A protein surface that mixes carboxylates with arginines and exposed aromatic rings poses an awkward chemical problem: a binder must cover the nonpolar patches while offering each buried charge a substitute for the water it loses. The site studied here, on a carboxypeptidase regulatory-like domain-containing protein from a Bacillota bacterium, presented such a mixture across several strands and their largely acidic loops. The binder was an antibody Fv.

The target sequence was: MKVPEGTHDVGVEPRVDGMKPQRVTGIEVPGGNTVEKTITIGTLGLLRVRLIADGKPFNKARIEVYDDYDDYVTDLTRVAGGTFEARLPGGTYRLVIEPDDLDSYDVEFIDGIELDDGQTVESNVTLREF

The starting design was: VH: QVQLVESGGGVVQPGRSLRLSCAASGFTFSNYGMHWVRQTTGKGLEWVAIIWRHGDWKYYADSVKGRLTISRDNSKNTLYLQMNSLRVEDTALYYCARLDTRPSAYAYAMDIWGQGTMVTVSS VL: DIQMTQSPSTLSASVGDRVTITCRASQSVREYLAWYQQKPGKAPNLLIYKANNLQSGVPSRFSGSGSGTEFTLTISSLQPDDFATYYCQQYRKYWTFGQGTRVEIK

Folding the sequences together gives this model.
Amino acid sequence: MKVPEGTHDVGVEPRVDGMKPQRVTGIEVPGGNTVEKTITIGTLGLLRVRLIADGKPFNKARIEVYDDYDDYVTDLTRVAGGTFEARLPGGTYRLVIEPDDLDSYDVEFIDGIELDDGQTVESNVTLREF
Amino acid sequence: QVQLVESGGGVVQPGRSLRLSCAASGFTFSNYGMHWVRQTTGKGLEWVAIIWRHGDWKYYADSVKGRLTISRDNSKNTLYLQMNSLRVEDTALYYCARLDTRPSAYAYAMDIWGQGTMVTVSS
Amino acid sequence: DIQMTQSPSTLSASVGDRVTITCRASQSVREYLAWYQQKPGKAPNLLIYKANNLQSGVPSRFSGSGSGTEFTLTISSLQPDDFATYYCQQYRKYWTFGQGTRVEIK
């Protein structure tokens, strides 16, 4: 059976901000017969940012992701050593980097991030002192 | 239509407390930062506080630190200002305002305002 | 803190006049400057963001210019609806308003 949106054992019709619809293919039936699975499971891309301040990794910030409709998608997750990341469907994204210390560093903006399904995109960002 | 409506103002004596509310409608409240701004005839517009979309980052003007607390409940589309140890100089019209952080505008301006709720602190 | 100073504090003008209001910052705010209009008994309305961008629905007779420490709001041909108080506001470091400029009928 092939259903564009509604047949998922794997959660493939997300309507999360910035997510693209996914099509599930291929359903096995009990009894030994195999129906061709028509499940096109999109592999998420990985969007990664490494923040640097004063020549060192910097993690006291929030990094917000917006899509090409300028809608908020998610925050990047802090993972280690000034590194922030999120799994996202392929698309065009913008970032807003908001340091926790509003007295020391400017907000930074990154436009035009092209992410393909299954791709890792990394950006190194040096914060400018205020 | 996009709307912000403040409530909870009133007349109180110095040292007392009030809680202001701001009800949001017509937009996805949890996607936006929010401000409180107050206005007096003598001082004009004065920024009071900001809270980010998730409620996890808050900043206050020096004049109100330790006495006023901003908070939000995204499930109720409501912003709050808890006002403790009120002083005569806190007398003002209090507005809530929406912070637009969308990068295409580069606009961290206050793009939507409520009509305000009056707080009067007097003996 | 970044202080914002507007001039003039009050301005008398006639319908059709070109009106110019200035705003000076005590230190650079780059382009992170907004202009608001407030009519009596009403909330402020955003007119201009990022120094020179018109907010949606704002008439084209309004314009903004400047960067760094000096900024100007211009109304090219004043209309009856434009008699109001105008505020500048920086948003590079916290949020600070100018003291306002009241534009009134001559």
């Amino acid at each position: 059976m092939k259903v564009p949106e509604g047949t998922h054992d794997v959660g493939v019709e997300p309507r999360v901000d910035g997510m693209k619809p996914q099509r599930v293919t291929g359903i096995e039936v009990p009894g030994g017969n195999t129906v061709e699975k028509t499940i096109t499971i999109g592999t998420l891309g990985l969007l990664r940012v490494r923040l640097i301040a004063d020549g060192k990794p910097f993690n006291k910030a929030r990094i917000e992701v917006y899509d090409d409709y300028d809608d908020y998608v998610t925050d990047l997750t802090r993972v280690a050593g000034g590194t922030f990341e999120a799994r996202l469907p392929g698309g065009t994204y913008r970032l807003v980097i908001e340091p926790d210390d509003l007295d020391s560093y400017d907000v930074e903006f990154i436009d035009g991030i092209e992410l393909d399904d299954g791709q890792t995109v990394e950006s190194n960002v040096t914060l400018r002192e205020f | 239509q996009v709307q912000l409506v403040e409530s909870g103002g009133g007349v109180v004596q110095p040292g007392r407390s009030l809680r202001l509310s701001c009800a949001a409608s017509g937009f996805t409240f949890s996607n936006y930062g929010m401000h409180w701004v107050r206005q007096t005839t003598g001082k004009g517009l004065e920024w009071v506080a900001i809270i980010w979309r998730h409620g996890d980052w808050k900043y206050y003007a020096d004049s109100v630190k330790g006495r006023l607390t901003i908070s939000r409940d995204n499930s109720k589309n409501t912003l709050y200002l808890q006002m403790n140890s009120l002083r005569v100089e806190d007398t003002a019209l209090y507005y809530c305002a929406r912070l637009d952080t969308r990068p295409s505008a580069y606009a961290y301006a206050m793009d939507i305002w409520g009509q305000g709720t009056m707080v009067t602190v007097s003996s | 803190d970044i202080q914002m100073t507007q001039s003039p504090s009050t301005l008398s003008a006639s319908v059709g006049d070109r009106v110019t209001i200035t705003c000076r910052a005590s230190q650079s705010v780059r382009e992170y400057l907004a202009w608001y209009q407030q009519k009596p008994g009403k909330a402020p309305n955003l007119l201009i963001y990022k120094a020179n961008n018109l907010q949606s629905g704002v008439p084209s007779r309004f314009s903004g210019s400047g960067s760094g420490t000096e900024f100007t709001l211009t109304i090219s041909s004043l209309q009856p609806d434009d008699f109001a108080t105008y505020y500048c506001q920086q948003y590079r470091k916290y949020w600070t308003f100018g003291q306002g400029t009241r534009v009134e009928i001559k």

Residues were numbered sequentially along each chain, without an antibody numbering scheme. All structures and effects on binding were computed predictions, plausible perhaps, but never measured.

The first candidate carried heavy-chain Thr101→Ile in CDR-H3, where the threonine only grazed target Tyr66. It was a better predicted binder and became the best design so far. The isoleucine packed against Tyr66, suggesting that a larger, nonpolar side chain covered the ring more fully. Elsewhere, heavy-chain Arg53 gained a salt bridge to target Asp75, and heavy-chain Ser104 and Tyr108 settled against target Arg94 and Glu98, although hydrogen bonds to target Tyr72 and Asp111 were lost.

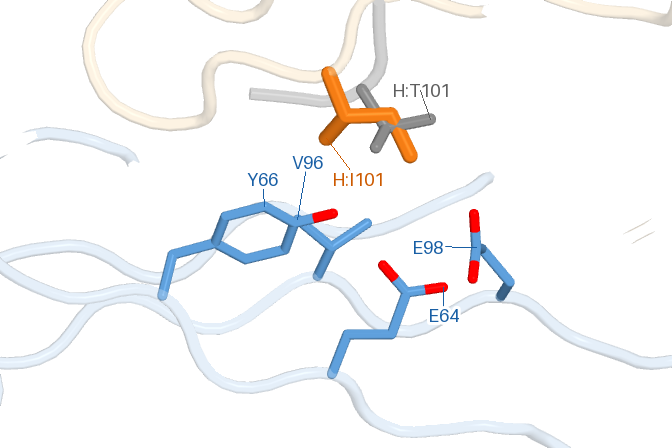
Heavy-chain Thr101→Ile is shown near target Tyr66 and Val96, with the old side chain gray, the new one orange and target residues blue. Dashes in these pictures mark polar contacts in a single prediction; only those that persist from model to model count as bonds in the text.

Heavy-chain Arg53→Phe replaced a CDR-H2 residue that formed salt bridges with target Glu64 and Asp75, hydrogen-bonded to Tyr66 and lay against Tyr72. The change was predicted to diminish binding greatly, and no reliable arrangement of the complex emerged. A phenyl ring has neither charge nor hydrogen-bond donors, so it probably left both carboxylates unsatisfied.

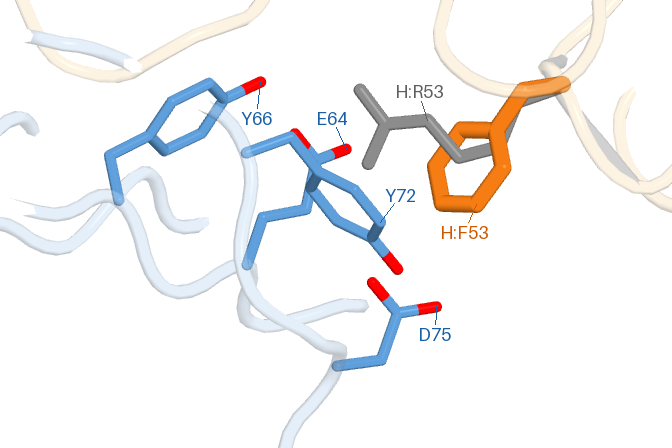
Heavy-chain Arg53→Phe is overlaid on the earlier pose beside target Glu64, Tyr66, Tyr72 and Asp75.

Heavy-chain Leu99→Tyr altered a CDR-H3 position with no persistent target contact. This candidate was far inferior by the score and could not be placed with confidence. The contacts did not explain the loss, though the larger ring may have disturbed the base of the loop.

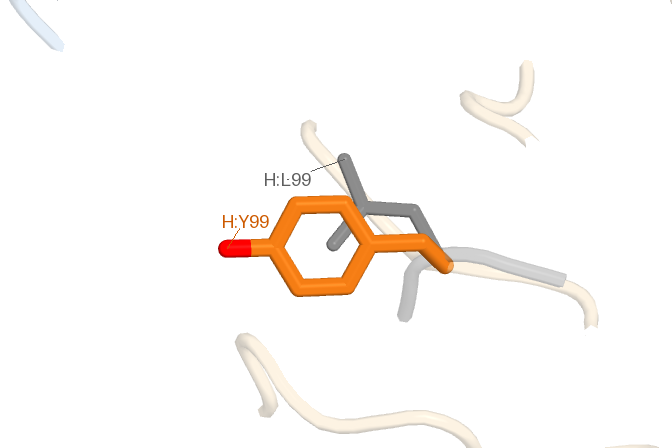
Heavy-chain Leu99→Tyr is overlaid on the earlier pose, with no target residue near enough to draw.

The next candidate combined heavy-chain Tyr59→Pro and Tyr106→Ile with light-chain Tyr94→Asn. Tyr59 had hydrogen-bonded to the backbone of target Asp100 and Tyr94 to target Asp103, both also touching target Leu102, while Tyr106 rested on target Phe109. It was a much poorer predicted binder, with no dependable structure. Losing three contacting rings, or distorting the backbone with proline, could each have contributed.

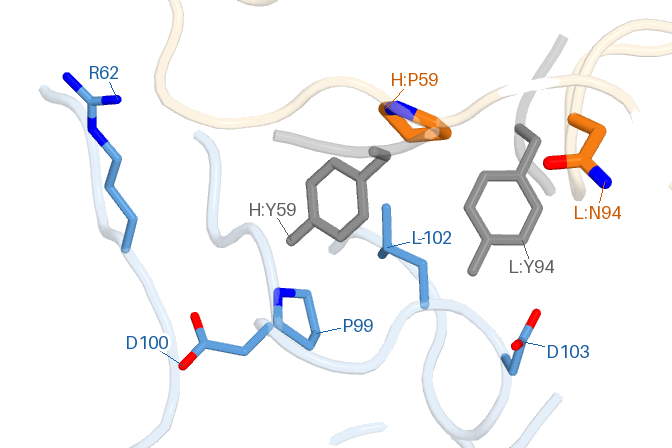
Heavy-chain Tyr59→Pro and light-chain Tyr94→Asn appear with target Asp100, Leu102 and Asp103.

Heavy-chain Ile101→Val was tried with light-chain Tyr32→Glu and Arg92→Asn. On the target, the isoleucine had covered Tyr66, the tyrosine had brushed Phe109 and Arg128, and the arginine had paired with Asp106 while touching Phe130. The set was expected to hurt severely, and its contacts remained uncertain. Removing a salt bridge and adding an acid near an acidic loop offered a plausible cause.

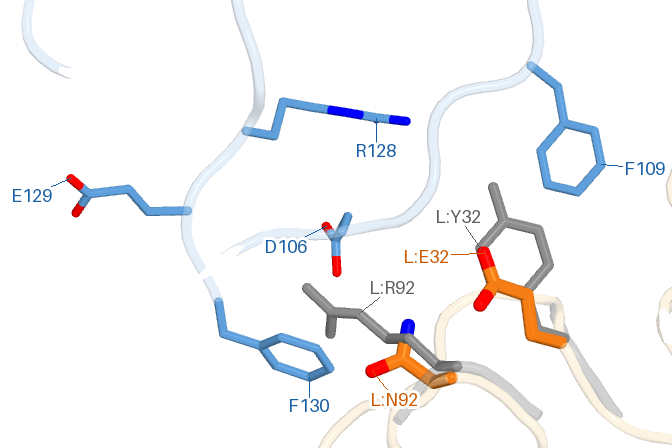
Light-chain Arg92→Asn and Tyr32→Glu are overlaid on the earlier pose near target Asp106, Phe109, Arg128 and Phe130.

Heavy-chain Ile101→Trp, Arg102→His and Pro103→Lys changed consecutive CDR-H3 residues. The first two had touched target Tyr66 and Asp70, respectively, and the proline had nestled among target Tyr66, Asp70, Arg94 and Val96. Binding was predicted to diminish sharply, with no clear binding geometry. Tryptophan and lysine may have crowded this patch while the loop lost proline's rigidity.

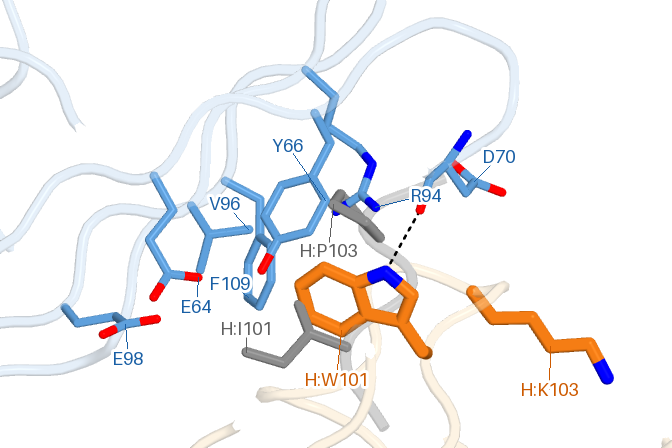
Heavy-chain Ile101→Trp and Pro103→Lys appear with target Tyr66, Asp70, Arg94 and Val96.

Another candidate joined heavy-chain Arg53→Ser and Tyr106→Asp to light-chain Tyr94→Asp. The arginine had bridged target Glu64 and Asp75, Tyr106 had met target Phe109, and Tyr94 had engaged target Leu102 and Asp103. It proved far inferior by the score. No trustworthy complex was obtained, but one fewer cation and two more carboxylates probably suited the acidic surface badly.

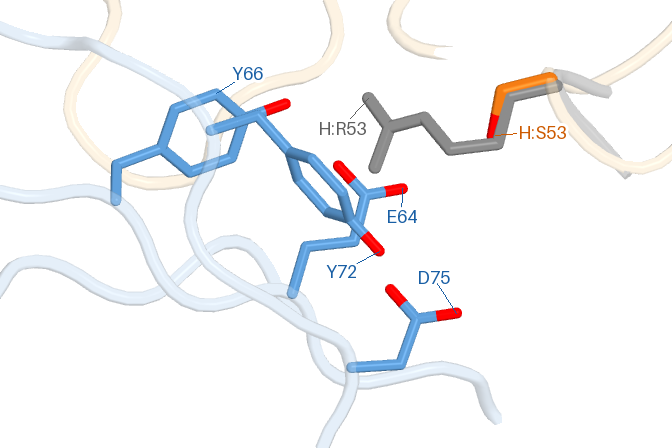
Heavy-chain Arg53→Ser is overlaid on the earlier pose beside target Glu64 and Asp75.

Heavy-chain Arg53→Thr, Arg102→Tyr and Tyr108→Asp replaced the same bridging arginine, a neighbour of target Asp70, and a tyrosine that hydrogen-bonded to target Glu98 and touched Val107 and Phe109. Together they were expected to hurt greatly, and the antibody's position was unresolved. Besides the loss of the salt bridges, the new aspartate may have repelled Glu98.

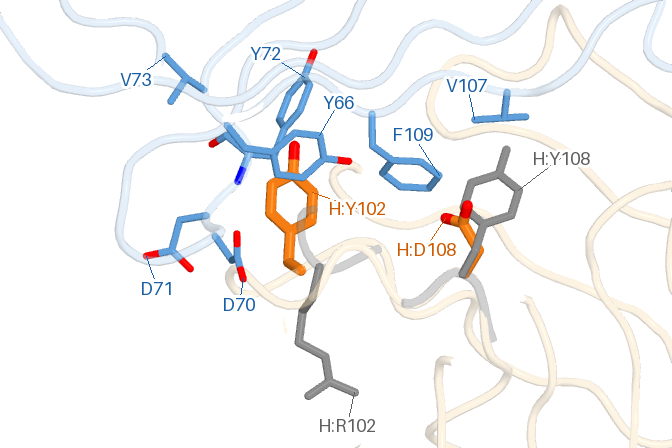
Heavy-chain Tyr108→Asp and Arg102→Tyr are overlaid on the earlier pose near target Asp70, Val107 and Phe109.

Light-chain Gln55→Glu introduced a charge in CDR-L2, where the glutamine made no stable contact with the target. The result was a much poorer predicted binder, lacking a credible docked structure. No direct interaction accounted for so large an effect.

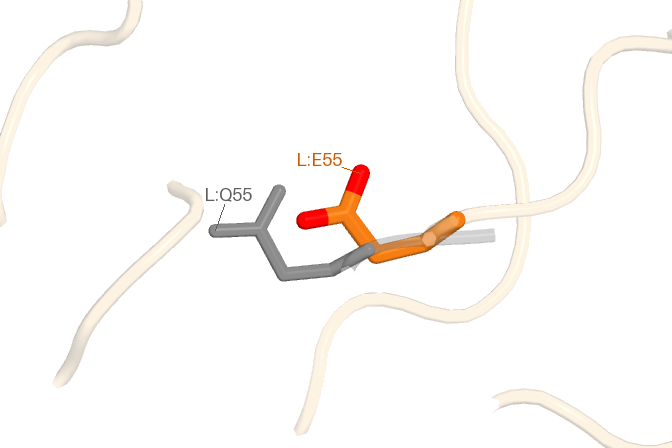
Light-chain Gln55→Glu is shown with no target residue near enough to draw.

Heavy-chain Tyr59→Phe, Pro103→Lys and Ser104→Glu came next. The tyrosine had bonded to the backbone of target Asp100, the proline had covered the patch around target Val96, and the serine had held target Asp70 through both backbone and side chain. The combination was predicted to diminish binding markedly. Its contacts could not be assigned, but the loss of two hydroxyls and an acid placed beside Asp70 were likely liabilities.

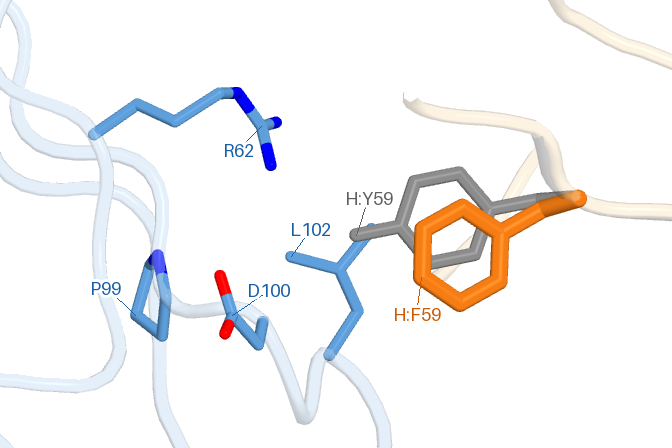
Heavy-chain Tyr59→Phe is overlaid on the earlier pose beside target Asp100 and Leu102.

Heavy-chain Trp57→His exchanged a CDR-H2 indole that lay against target Arg62 and Asp100. This candidate was far inferior by the score and gave no settled orientation. Histidine, smaller and mostly neutral, perhaps surrendered packing without supplying a strong interaction in return.

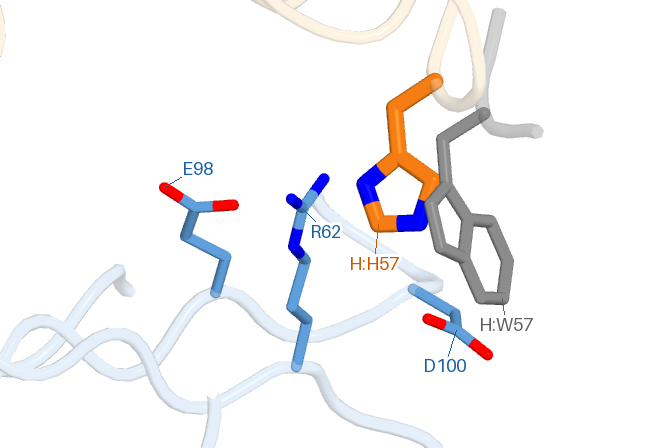
Heavy-chain Trp57→His appears with target Arg62, Glu98 and Asp100.

Heavy-chain Trp52→Arg, Trp57→Arg and Ile101→Asn were then combined. Trp52 had lain against target Glu64 and Glu98, Trp57 against target Arg62 and Asp100, and Ile101 against target Tyr66. The candidate was a poorer predicted binder. Both arginines formed salt bridges with Glu98, and Arg57 also paired with Asp100 and bonded to the target backbone, albeit close to the like charge of Arg62. Asn101 hydrogen-bonded to Tyr66. However, heavy-chain Asn31 lost its packing with target Tyr72, Arg53 its bridge to target Asp75, and Tyr108 its hydrogen bond to target Glu98. The new polar contacts apparently did not repay these losses and the forfeited nonpolar packing.

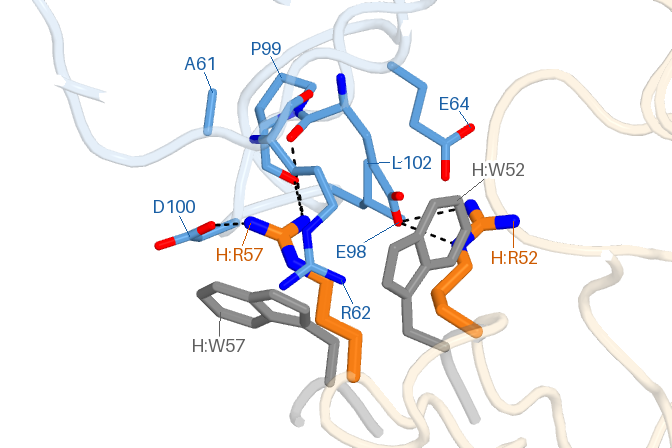
Heavy-chain Trp57→Arg and Trp52→Arg appear with target Arg62, Glu64, Glu98 and Asp100.

Heavy-chain Asn31→Trp accompanied light-chain Lys93→Leu and Tyr94→His. The asparagine had touched target Tyr72, the lysine had paired with target Asp103 beside Phe130, and the tyrosine had hydrogen-bonded to the same aspartate. These changes were expected to hurt substantially, and no interface could be modelled reliably. A weakened hold on Asp103 was one possible cause, and crowding at Tyr72 another.

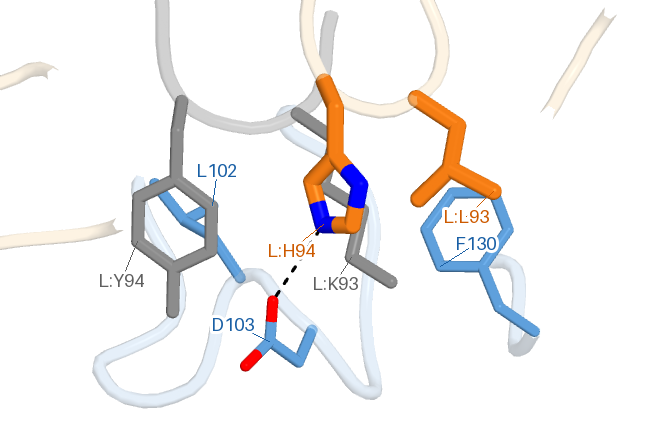
Light-chain Lys93→Leu and Tyr94→His appear with target Leu102, Asp103 and Phe130.

Heavy-chain Arg102→Gln was tested with light-chain Tyr32→Phe and Arg92→Lys. The original residues had, respectively, touched target Asp70, skimmed target Phe109 and Arg128, and bridged to target Asp106 alongside Phe130. This was a far poorer predicted binder, of uncertain placement. Lysine may have lacked the reach and flat guanidinium of arginine, although the other changes could equally have been responsible.

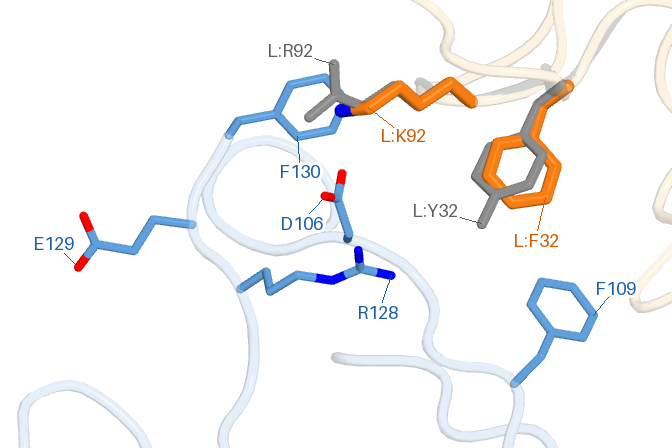
Light-chain Arg92→Lys and Tyr32→Phe are overlaid on the earlier pose near target Asp106, Phe109 and Phe130.

Heavy-chain Trp57→Arg and Ser104→Glu were joined by light-chain Arg30→Tyr. The tryptophan had covered target Arg62 and Asp100, the serine had bonded to target Asp70, and the arginine had paired with target Asp106 while lying against Arg128. Binding was predicted to diminish steeply, and no convincing complex resulted. Repulsion at Asp70 and a lost salt bridge to Asp106 were reasonable suspects.

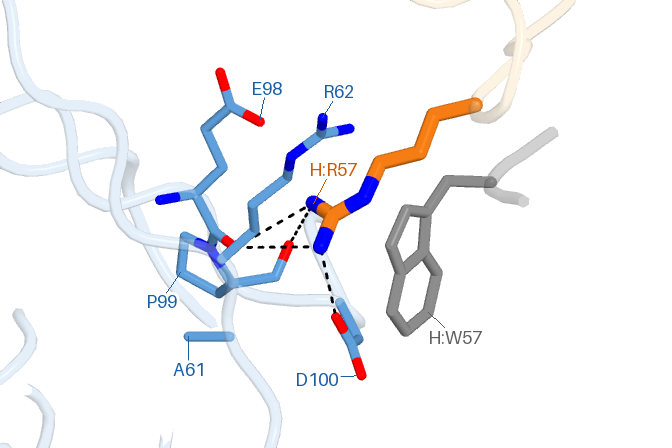
Heavy-chain Trp57→Arg appears with target Arg62, Glu98 and Asp100.

A further candidate combined heavy-chain Trp57→Arg and Ala107→Val with light-chain Gln55→Glu. The tryptophan had rested on target Arg62 and Asp100, the alanine had scarcely reached target Phe109, and the glutamine had no lasting contact. It was superior by the score, and all three changes entered the best design so far. Arg57 formed a salt bridge with Asp100 and a hydrogen bond to the backbone of target Glu98, despite the nearby Arg62. Val107 still only grazed Phe109, and Glu55 made no steady contact. The arginine offered the most visible explanation, but no candidate isolated it, and the contacts did not reveal why Glu55 was tolerated here after faring so badly alone.

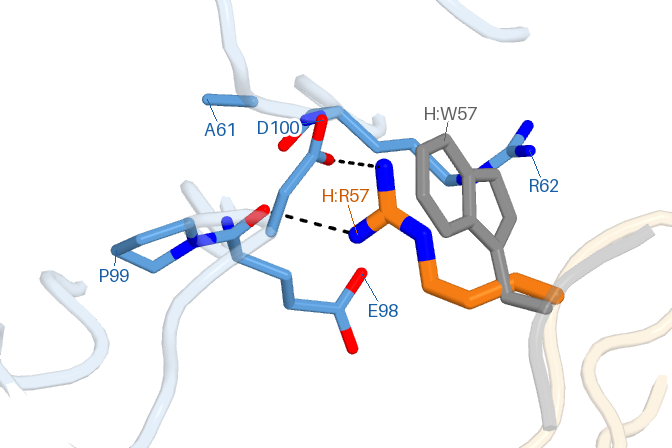
Heavy-chain Trp57→Arg is shown beside target Arg62, Glu98, Pro99 and Asp100.

On this new background, heavy-chain Leu99→Tyr again replaced a leucine without a consistent target contact. It was expected to hurt greatly and yielded no reliable complex. The repetition suggested a constraint within the antibody itself, which interface contacts could not confirm.

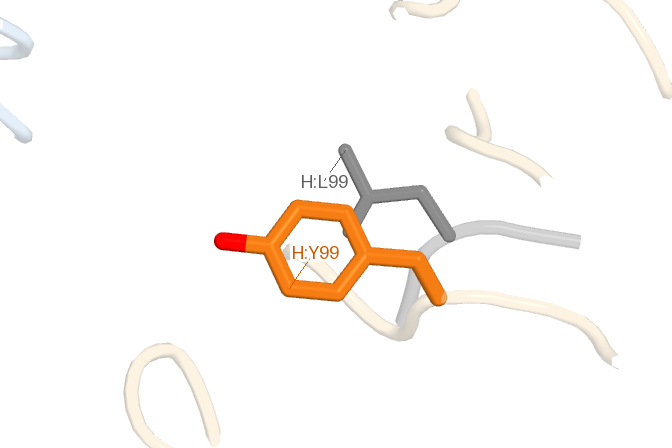
Heavy-chain Leu99→Tyr is shown with no target residue near enough to draw.

The best design overall thus carried heavy-chain Trp57→Arg, Thr101→Ile and Ala107→Val with light-chain Gln55→Glu. It was a far better predicted binder than the starting design, although its interface was modelled with only moderate confidence.

Its sequence was: VH: QVQLVESGGGVVQPGRSLRLSCAASGFTFSNYGMHWVRQTTGKGLEWVAIIWRHGDRKYYADSVKGRLTISRDNSKNTLYLQMNSLRVEDTALYYCARLDIRPSAYVYAMDIWGQGTMVTVSS VL: DIQMTQSPSTLSASVGDRVTITCRASQSVREYLAWYQQKPGKAPNLLIYKANNLESGVPSRFSGSGSGTEFTLTISSLQPDDFATYYCQQYRKYWTFGQGTRVEIK

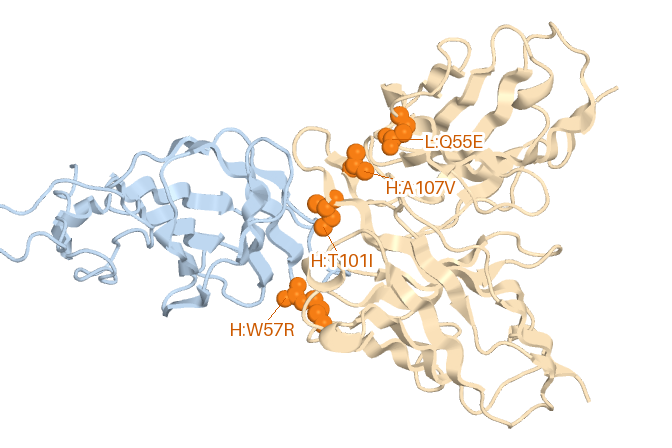
The whole final complex is shown with the target pale blue, the binder pale orange and the side chains that differ from the start as orange spheres.

Taken together, the predictions favored a nonpolar centre surrounded by partners for the target's carboxylates. At the centre, heavy-chain Ile101 covered target Tyr66, the only gain traced to a single change. Heavy-chain Pro103 fitted against target Tyr66 and Val96, and heavy-chain Tyr106 and Tyr108 lay on target Phe109. Around them, the preferred heavy-chain residues were Arg53 facing target Glu64, Arg57 facing target Asp100 (in the company of its partner changes), and Asp56 facing target Arg62. Heavy-chain hydrogen-bond donors completed this rim: Trp52 and Tyr108 for target Glu98, His54 for target Asp75, Tyr59 for the backbone of target Asp100, and Ser104 for target Asp70. Light-chain Arg30 and Arg92 paired with target Asp106, while light-chain Lys93 and Tyr94 met target Asp103.

The predictions most directly disfavored phenylalanine at heavy-chain position 53, histidine at 57 and tyrosine at 99, as well as light-chain Glu55 introduced alone. With less certainty, because the changes came in groups, they also argued against placing acids opposite the target's carboxylates, replacing the central proline with lysine, or trading several packing residues for polar ones at once.